Substitutions in a nanobody against a bacterial hemerythrin-like protein

The starting design is a 123-residue nanobody that sets all three CDR loops against a mostly helical surface of its target, a bacterial hemerythrin-like domain-containing protein. All structures and effects described here are computed predictions about the interface, not measurements.

Target sequence: MAAKPTADLIEEHGGIMLMLLIMGKVASKLEKDETIEQDHLNKIVEFLRNFADKCHHGKEEGILFPELLKLSEDKKVVNELLGDHKTGRDLIRGIGDSIGSYQTGSPDAYHIAVNFREYIHILTKHIEKENEILFPMADKQLSPEMQEVIGAQFVTLEKEVIGVGKHEQYHGWLDELKKIYLV

Starting nanobody: QVQLVESGGGMVQPGGSLRLSCAASGFTFSLSIMHWVRRAPGKGPEWVSTIIVIDGLIYYADSVKGRFTISRDNAKNTLYLQMNSLKPEDTALYYCAKNEYYDLNFDLNFDYWGQGTQVTVSS

Predicted structure:
């Protein structure tokens, strides 16, 4: 029996949560006027844009949530989660706007730190709502046949959005940054 | 509502062992950052250990490294602290604690604390 599509999303939450911890350490260093390597910021932003937003939230918005909305009369949780995605996406954009020209101790450095902390706060509660409320509901409401269809659609989306081999690259970046910031 | 309830404390001779438990409810335990903190008589709180569910990241204070082991059972929503080779200076009220957000901090600014369980190491 193939793994449930929600199990794939929960595994991706693990990667996102690890990045949230890294971002907290980076935010703390930026607040203390410590220099952060541009390469690290670039990897964080690319991870957030592609792994977290385009791929992970794309699977939810484009595939999982529409199927759940067909089956459930209670749309409140899905609408709340979509709002969280929009807020997170706006924060990623703000981070991206600031990283290219930031200088140690500059207003851009502090702007990055603030946006990192807000992203951590929003995504922490977002992941909790998905894991505790939405995913158990999905597992209960989706038939085994539909879950297999959704799983195949996830694989296709991942290849189209981030490309073959990128998933492994992002996990490599997580391992690298973990060893630097989460010692 | 977040609840943390410690148990397993008691009196033990130096060199002995105890296993503390922390029963957790009201949050997603399997995704949380969990801590053990202790308060010795007449002293302020001291961070002991942290476990992050993801990736198996585990941290210990220097004073307990090699003697204490933090662990968790996600199916039972329970955090553990195995304490071996106990010393009189390990005598303290032991708390489990957690942060609200994924923010790794050893500064004792934890958002939720249990009531504590007493460990006494004496001859």
């Amino acid at each position: 029996m193939a793994a449930k599509p929600t199990a794939d999303l929960i595994e991706e939450h693990g990667g996102i949560m690890l990045m949230l911890l890294i971002m907290g350490k980076v935010a703390s260093k930026l607040e203390k006027d410590e220099t952060i390597e541009q390469d690290h910021l670039n990897k964080i932003v690319e991870f957030l844009r592609n792994f977290a937003d385009k791929c992970h939230h794309g699977k939810e918005e484009g595939i999982l949530f529409p199927e759940l909305l067909k089956l459930s009369e209670d749309k409140k949780v899905v609408n709340e989660l979509l709002g969280d995605h929009k807020t997170g996406r706006d924060l990623i954009r703000g981070i991206g706007d600031s990283i290219g020209s930031y200088q140690t101790g500059s207003p851009d450095a502090y702007h990055i730190a603030v946006n990192f902390r807000e992203y951590i706060h929003i995504l922490t509660k977002h992941i909790e709502k998905e894991n505790e409320i939405l995913f158990p509901m999905a597992d209960k409401q989706l038939s085994p046949e539909m879950q297999e269809v959704i799983g195949a659609q996830f694989v296709t989306l991942e290849k189209e959005v981030i490309g073959v081999g990128k998933h492994e690259q992002y996990h490599g970046w997580l391992d690298e940054l973990k060893k630097i910031y989460l010692v | 509502q977040v609840q943390l309830v410690e148990s397993g404390g008691g009196m033990v001779q130096p060199g002995g062992s105890l296993r503390l438990s922390c029963a957790a409810s009201g949050f997603t335990f399997s995704l949380s950052i969990m801590h053990w903190v202790r308060r010795a008589p007449g002293k302020g709180p001291e961070w002991v250990s942290t476990i992050i569910v993801i990736d198996g990241l585990i941290y210990y204070a220097d004073s307990v490294k090699g003697r204490f082991t933090i662990s968790r059972d996600n199916a039972k929503n329970t955090l553990y602290l195995q304490m071996n080779s106990l010393k009189p200076e390990d005598t303290a009220l032991y708390y489990c604690a957690k942060n609200e957000y994924y923010d790794l901090n050893f500064d004792l600014n934890f958002d939720y604390w249990g009531q504590g369980t007493q460990v006494t190491v004496s001859s």

Numbering runs sequentially along each chain, without an antibody scheme. In CDR1, T28 hydrogen-bonds to target E132 and L31 rests on target M17. In CDR2, I52 meets target L21, while L57 and Y59 cover the target's C-terminal end. CDR3 places Y102 in a largely hydrophobic patch, and its E100 and D103 form salt bridges with target K125 and R117. Each candidate is compared with the parent sequence, meaning the best design so far.

Would L57V help or hurt the interaction with the target? It is predicted to hurt badly. The CDR2 leucine lies against target K178 and L182, and with valine no reliable binding pose emerges. The shorter side chain probably cannot span the gap.

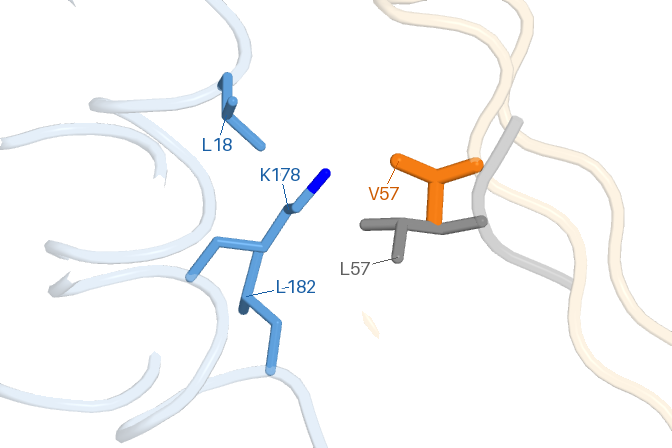
L57V is shown with the old side chain in gray, the new one in orange, and target L18, K178 and L182 in blue. Here and below, any dashes link polar atoms that lie close in one sampled model; the text follows the consensus of the predictions, so the two can differ.

Does L57G gain or lose affinity relative to the parent sequence? It loses a great deal of predicted affinity. Glycine offers target K178 and L182 no side chain, and the model again cannot place the nanobody with confidence. Both results suggest that leucine's reach matters.

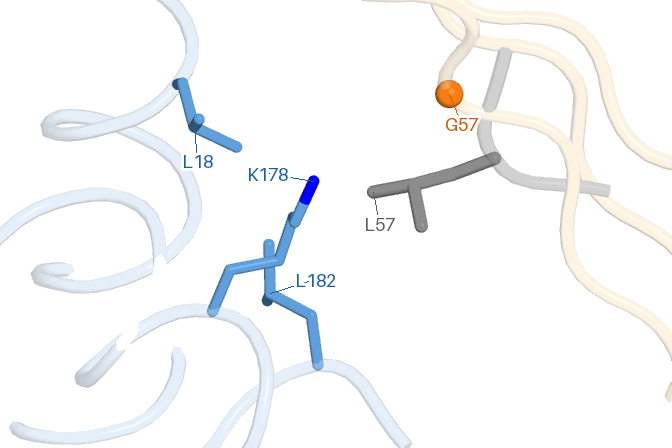
L57G is shown beside target L18, K178 and L182.

How does L104E rate as a change to binding? Harmful, by prediction. In CDR3, leucine leans on target K25. Glutamate keeps that contact, touches target G24, hydrogen-bonds to target S28 and pairs with target R117. CDR1 also gains contacts, but binder D55, E100 and Y101 each lose some packing. The new polar bonds may not repay those losses and the cost of drawing a charge out of water.

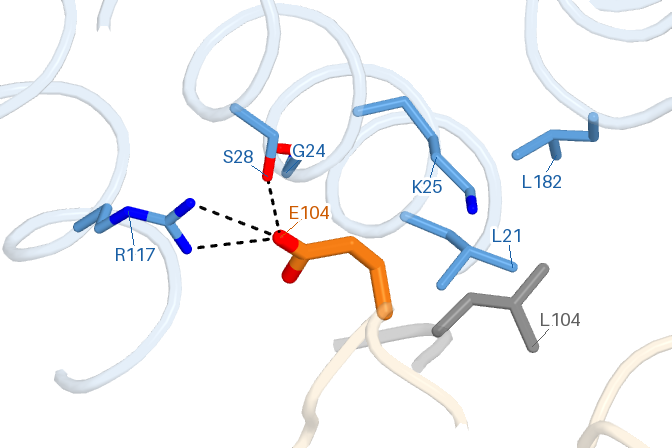
L104E is shown among target G24, K25, S28 and R117.

Does D103K undermine what the parent sequence already does well? Yes, severely, in the prediction. The CDR3 aspartate forms a salt bridge with target R117, whereas the lysine candidate has no dependable pose. Repulsion between two positive side chains is a likely cause.

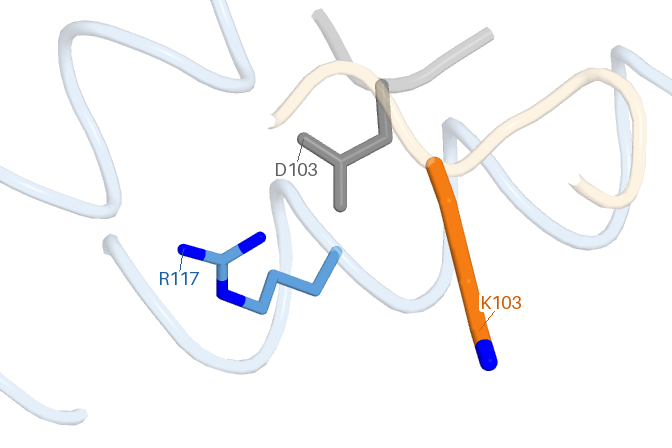
D103K, laid onto the parent's pose, is shown beside target R117.

Would Y102S help or hurt binding? It is expected to hurt greatly. The tyrosine nestles among target M17, L20, L21 and T124, and its backbone hydrogen-bonds to that threonine. Small, polar serine yields no convincing complex, presumably because it leaves this patch uncovered.

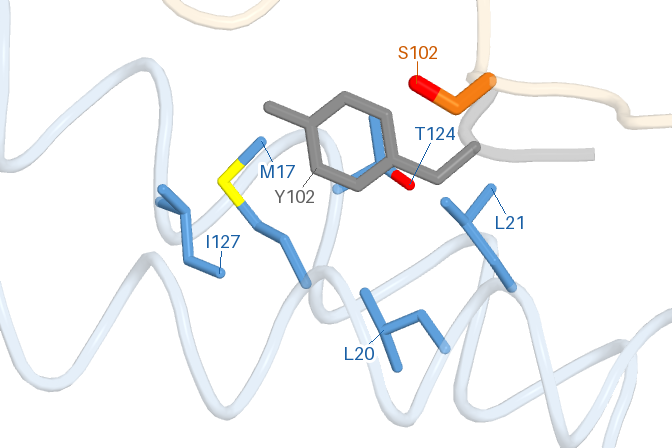
Y102S, laid onto the parent's pose, appears with target M17, L20, L21 and T124.

Is affinity gained or lost with Y59F? Neither, according to the model. The CDR2 tyrosine touches target L182 and V183 and hydrogen-bonds to the L182 backbone. Phenylalanine, which lacks the hydroxyl, lies against target L21 and L182. The nanobody also adopts a different pose, so this is not a clean test of the hydrogen bond. Tyrosine stays.

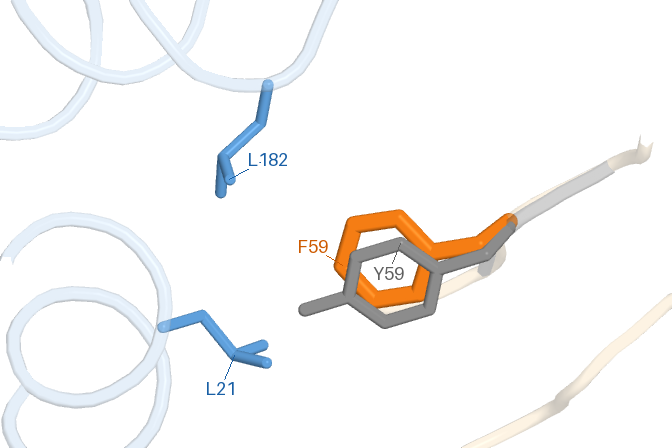
Y59F appears with target L21 and L182, with the old binder laid onto the new pose.

How should L31D be rated for binding? Very harmful, the prediction says. The CDR1 leucine makes a hydrophobic contact with target M17, and with aspartate the pose becomes uncertain. A carboxylate is probably a poor partner for that nonpolar surface.

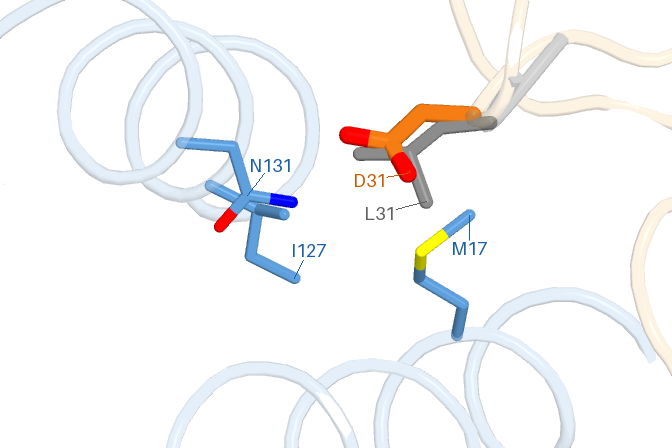
L31D, laid onto the parent's pose, appears near target M17, I127 and N131.

Does I52H undermine the parent sequence's hold on the target? Yes, modelled binding is far worse. Isoleucine sits against target L21, while histidine leaves the complex without a trustworthy arrangement. Its wider, more polar ring may not fit this part of CDR2.

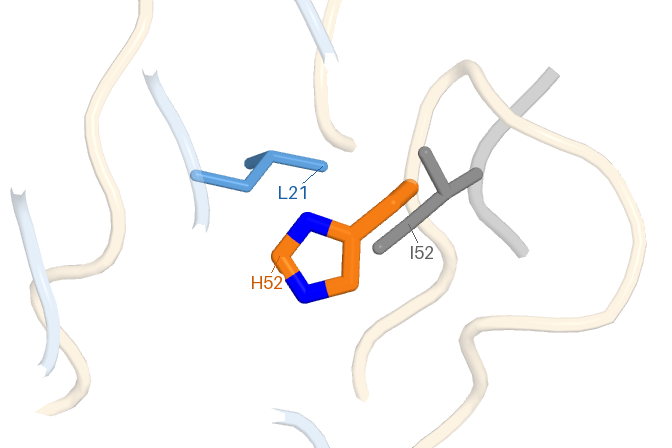
I52H is shown next to target L21.

Would D103E help or hurt the interaction? It is predicted to help, and it enters the parent sequence. Glutamate keeps the negative charge on a longer arm, although here it only grazes target L21 and the bridge to target R117 is absent. Elsewhere, binder L31 gains contact with target I127 and E128, and binder Y102 hydrogen-bonds to the backbone of target M17. Binder D55 loses its packing against target K178, and binder E100 parts from target K125. The benefit may come from this wider resettling.

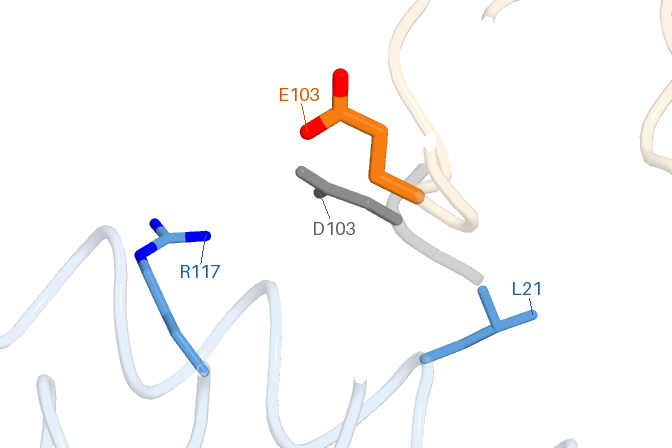
D103E is shown with target L21 and R117.

Does L104D gain or lose affinity against the new parent sequence? Computed affinity falls sharply. Leucine now contacts target K25 and L182, with a backbone hydrogen bond to K25, and the aspartate candidate finds no reliable pose. Both acids fare worse than leucine, which suggests a preference for nonpolar packing despite the nearby lysine.

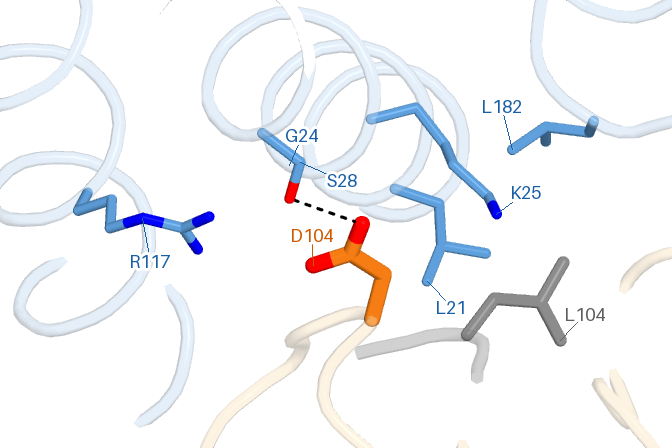
L104D is shown among target L21, K25, R117 and L182.

How does Y59L rate as a modification? Strongly harmful to predicted binding. Tyrosine's hydrogen bond to the target L182 backbone and its contact with target V183 give way to a faint brush with L182. Binder L31 also slips off target I127. Leucine apparently cannot stand in for the long aromatic side chain and its hydroxyl.

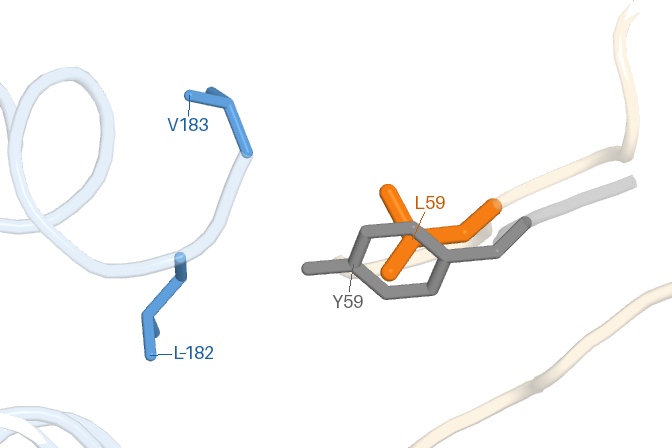
Y59L is shown beside target L182 and V183.

Does I52A undermine what the parent sequence does well? No, it is predicted to build on it, and it is carried forward. By now isoleucine only skims target L21, and alanine makes no lasting target contact, so contacts do not explain the gain. Given the histidine result, a small side chain may simply let CDR2 sit more comfortably.

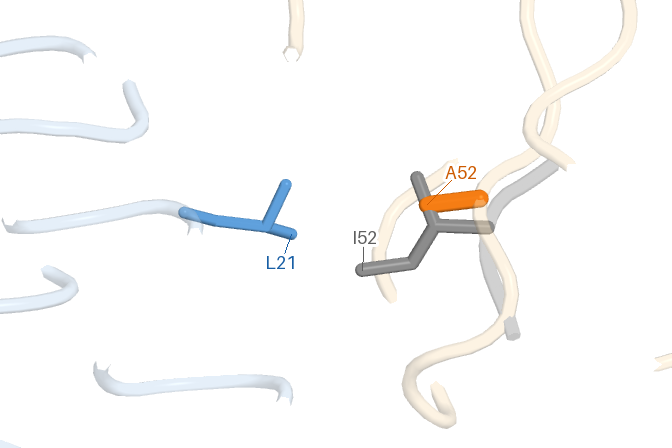
I52A is shown next to target L21.

Would V53P help or hurt at the interface? It helps in the model and joins the parent sequence. Valine scarcely reaches target M17 and proline has no steady partner on the target, but binder L31 now packs against M17. Proline restricts the backbone and may hold CDR2 in a shape that suits the neighboring loop.

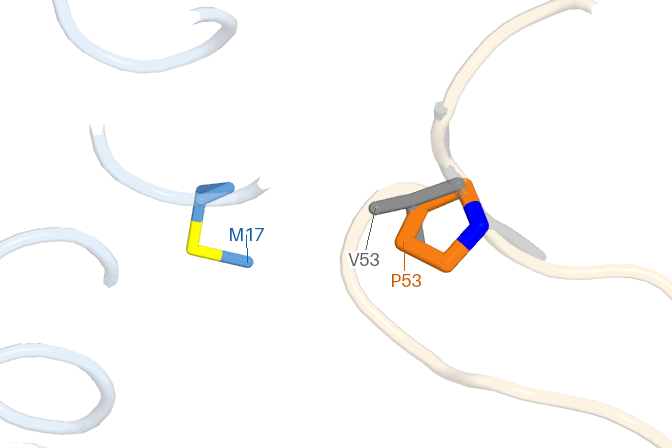
V53P is shown near target M17.

Does S30K bring a gain or a loss of affinity? Neither is predicted, so serine stays. This CDR1 serine hardly meets target E132, whereas lysine forms a salt bridge with it. Such bridges often add little when water competes for both charges, as may happen here.

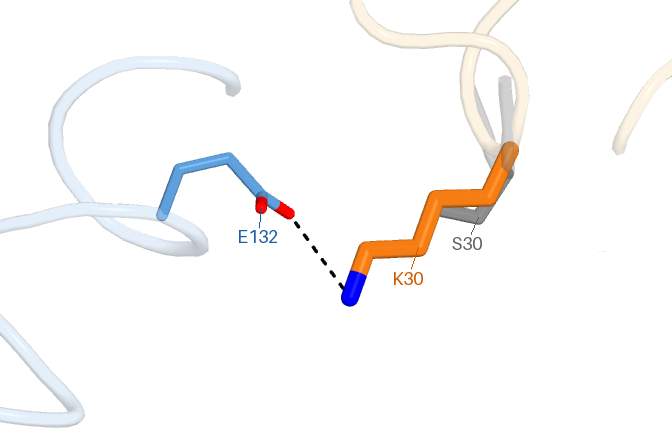
S30K is shown beside target E132.

What rating does T28Y earn for binding? Neutral, by prediction, and it is not kept. Threonine now touches target E128 and E132 and hydrogen-bonds to E128. Tyrosine touches both without the bond, and its larger surface perhaps makes up the difference.

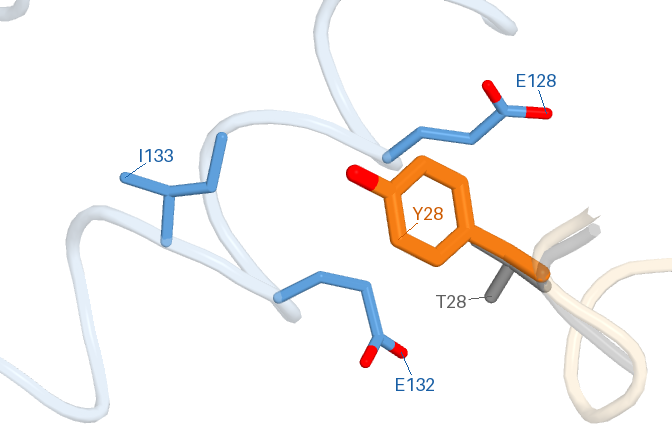
T28Y is shown with target E128, E132 and I133.

Does Y59F undermine the parent sequence now that it carries I52A/V53P/D103E? Yes, predicted binding is worse. The ring still lies on target L182 and V183, and binder L104 gains contact with L182, but the hydrogen bond to that residue's backbone is gone. The hydroxyl therefore seems useful in this pose. The change of pose may have masked its loss earlier.

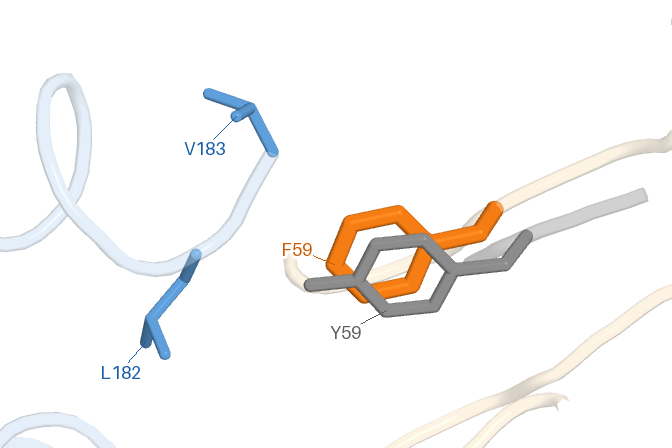
Y59F is shown beside target L182 and V183.

Would Y102R help or hurt the interaction? The model says it hurts a great deal. Tyrosine covers target M17, L20, L21 and T124 and hydrogen-bonds to the M17 backbone, while arginine gives no credible pose. It has ample length, but its charge probably suits this hydrophobic patch poorly.

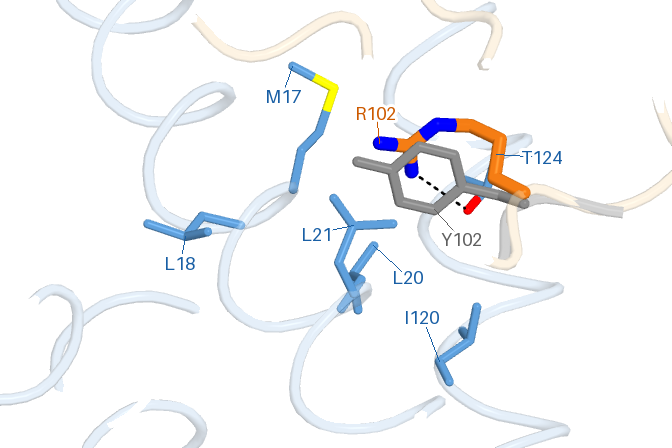
Y102R is shown among target M17, L20, L21 and T124.

Does Y102V gain or lose affinity relative to the parent sequence? It suffers a large predicted loss. Valine retains contact with target T124 but gives up target M17, L20 and L21, along with the hydrogen bond. A new contact between binder L104 and target L182 does not compensate. Hydrophobic character without tyrosine's size and hydroxyl appears insufficient.

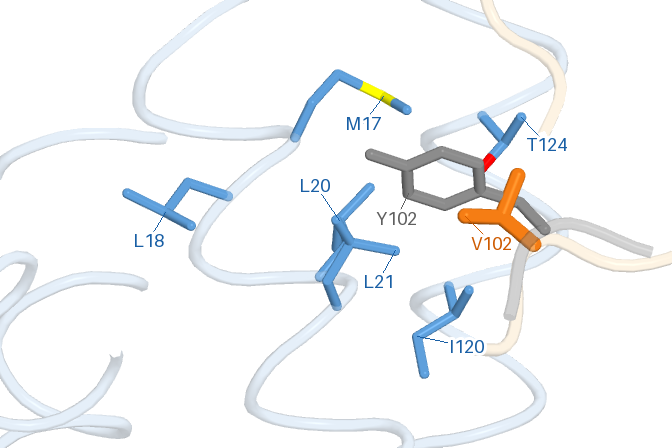
Y102V is shown among target M17, L20, L21 and T124.

The best design overall is I52A/V53P/D103E, which has a confidently modelled interface and ranks far above the start in predicted binding.

Its sequence: QVQLVESGGGMVQPGGSLRLSCAASGFTFSLSIMHWVRRAPGKGPEWVSTIAPIDGLIYYADSVKGRFTISRDNAKNTLYLQMNSLKPEDTALYYCAKNEYYELNFDLNFDYWGQGTQVTVSS

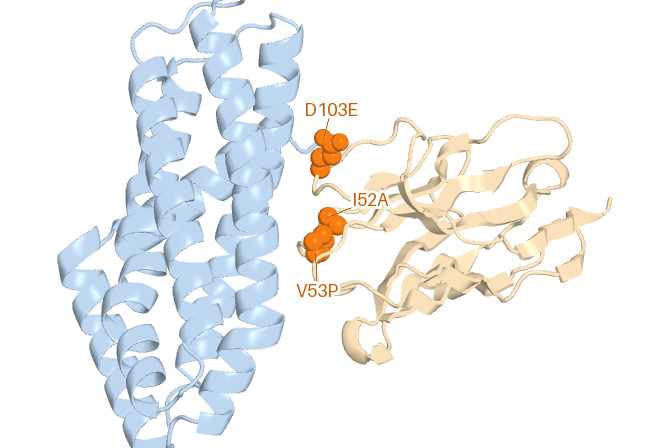
The whole final complex is shown with the target in pale blue, the binder in pale orange, and the side chains that differ from the start as orange spheres.

Against this target, the predictions favor hydrophobic contacts anchored by two binder tyrosines, each combining ring packing with a hydrogen bond to the target's backbone. Y102 covers target M17, L20, L21 and T124, and Y59 covers target L182 and V183. Binder leucines are preferred around them: L31 on target M17, I127 and E128, L57 on target K178 and L182, and L104 on target L21. Binder I54 also lies on target M17 and L18, though no candidate tests it.

At binder position 103 the predictions favor glutamate, which in the final model does pair with target R117, while binder E100 again pairs with target K125. They also favor alanine at binder position 52 and proline at 53, probably for loop fit. Lysine at 30 and tyrosine at 28 bring no clear benefit. The binder changes they argue against are shortening L57, replacing either anchoring tyrosine, and placing an acid at 31 or 104, histidine at 52, or lysine at 103.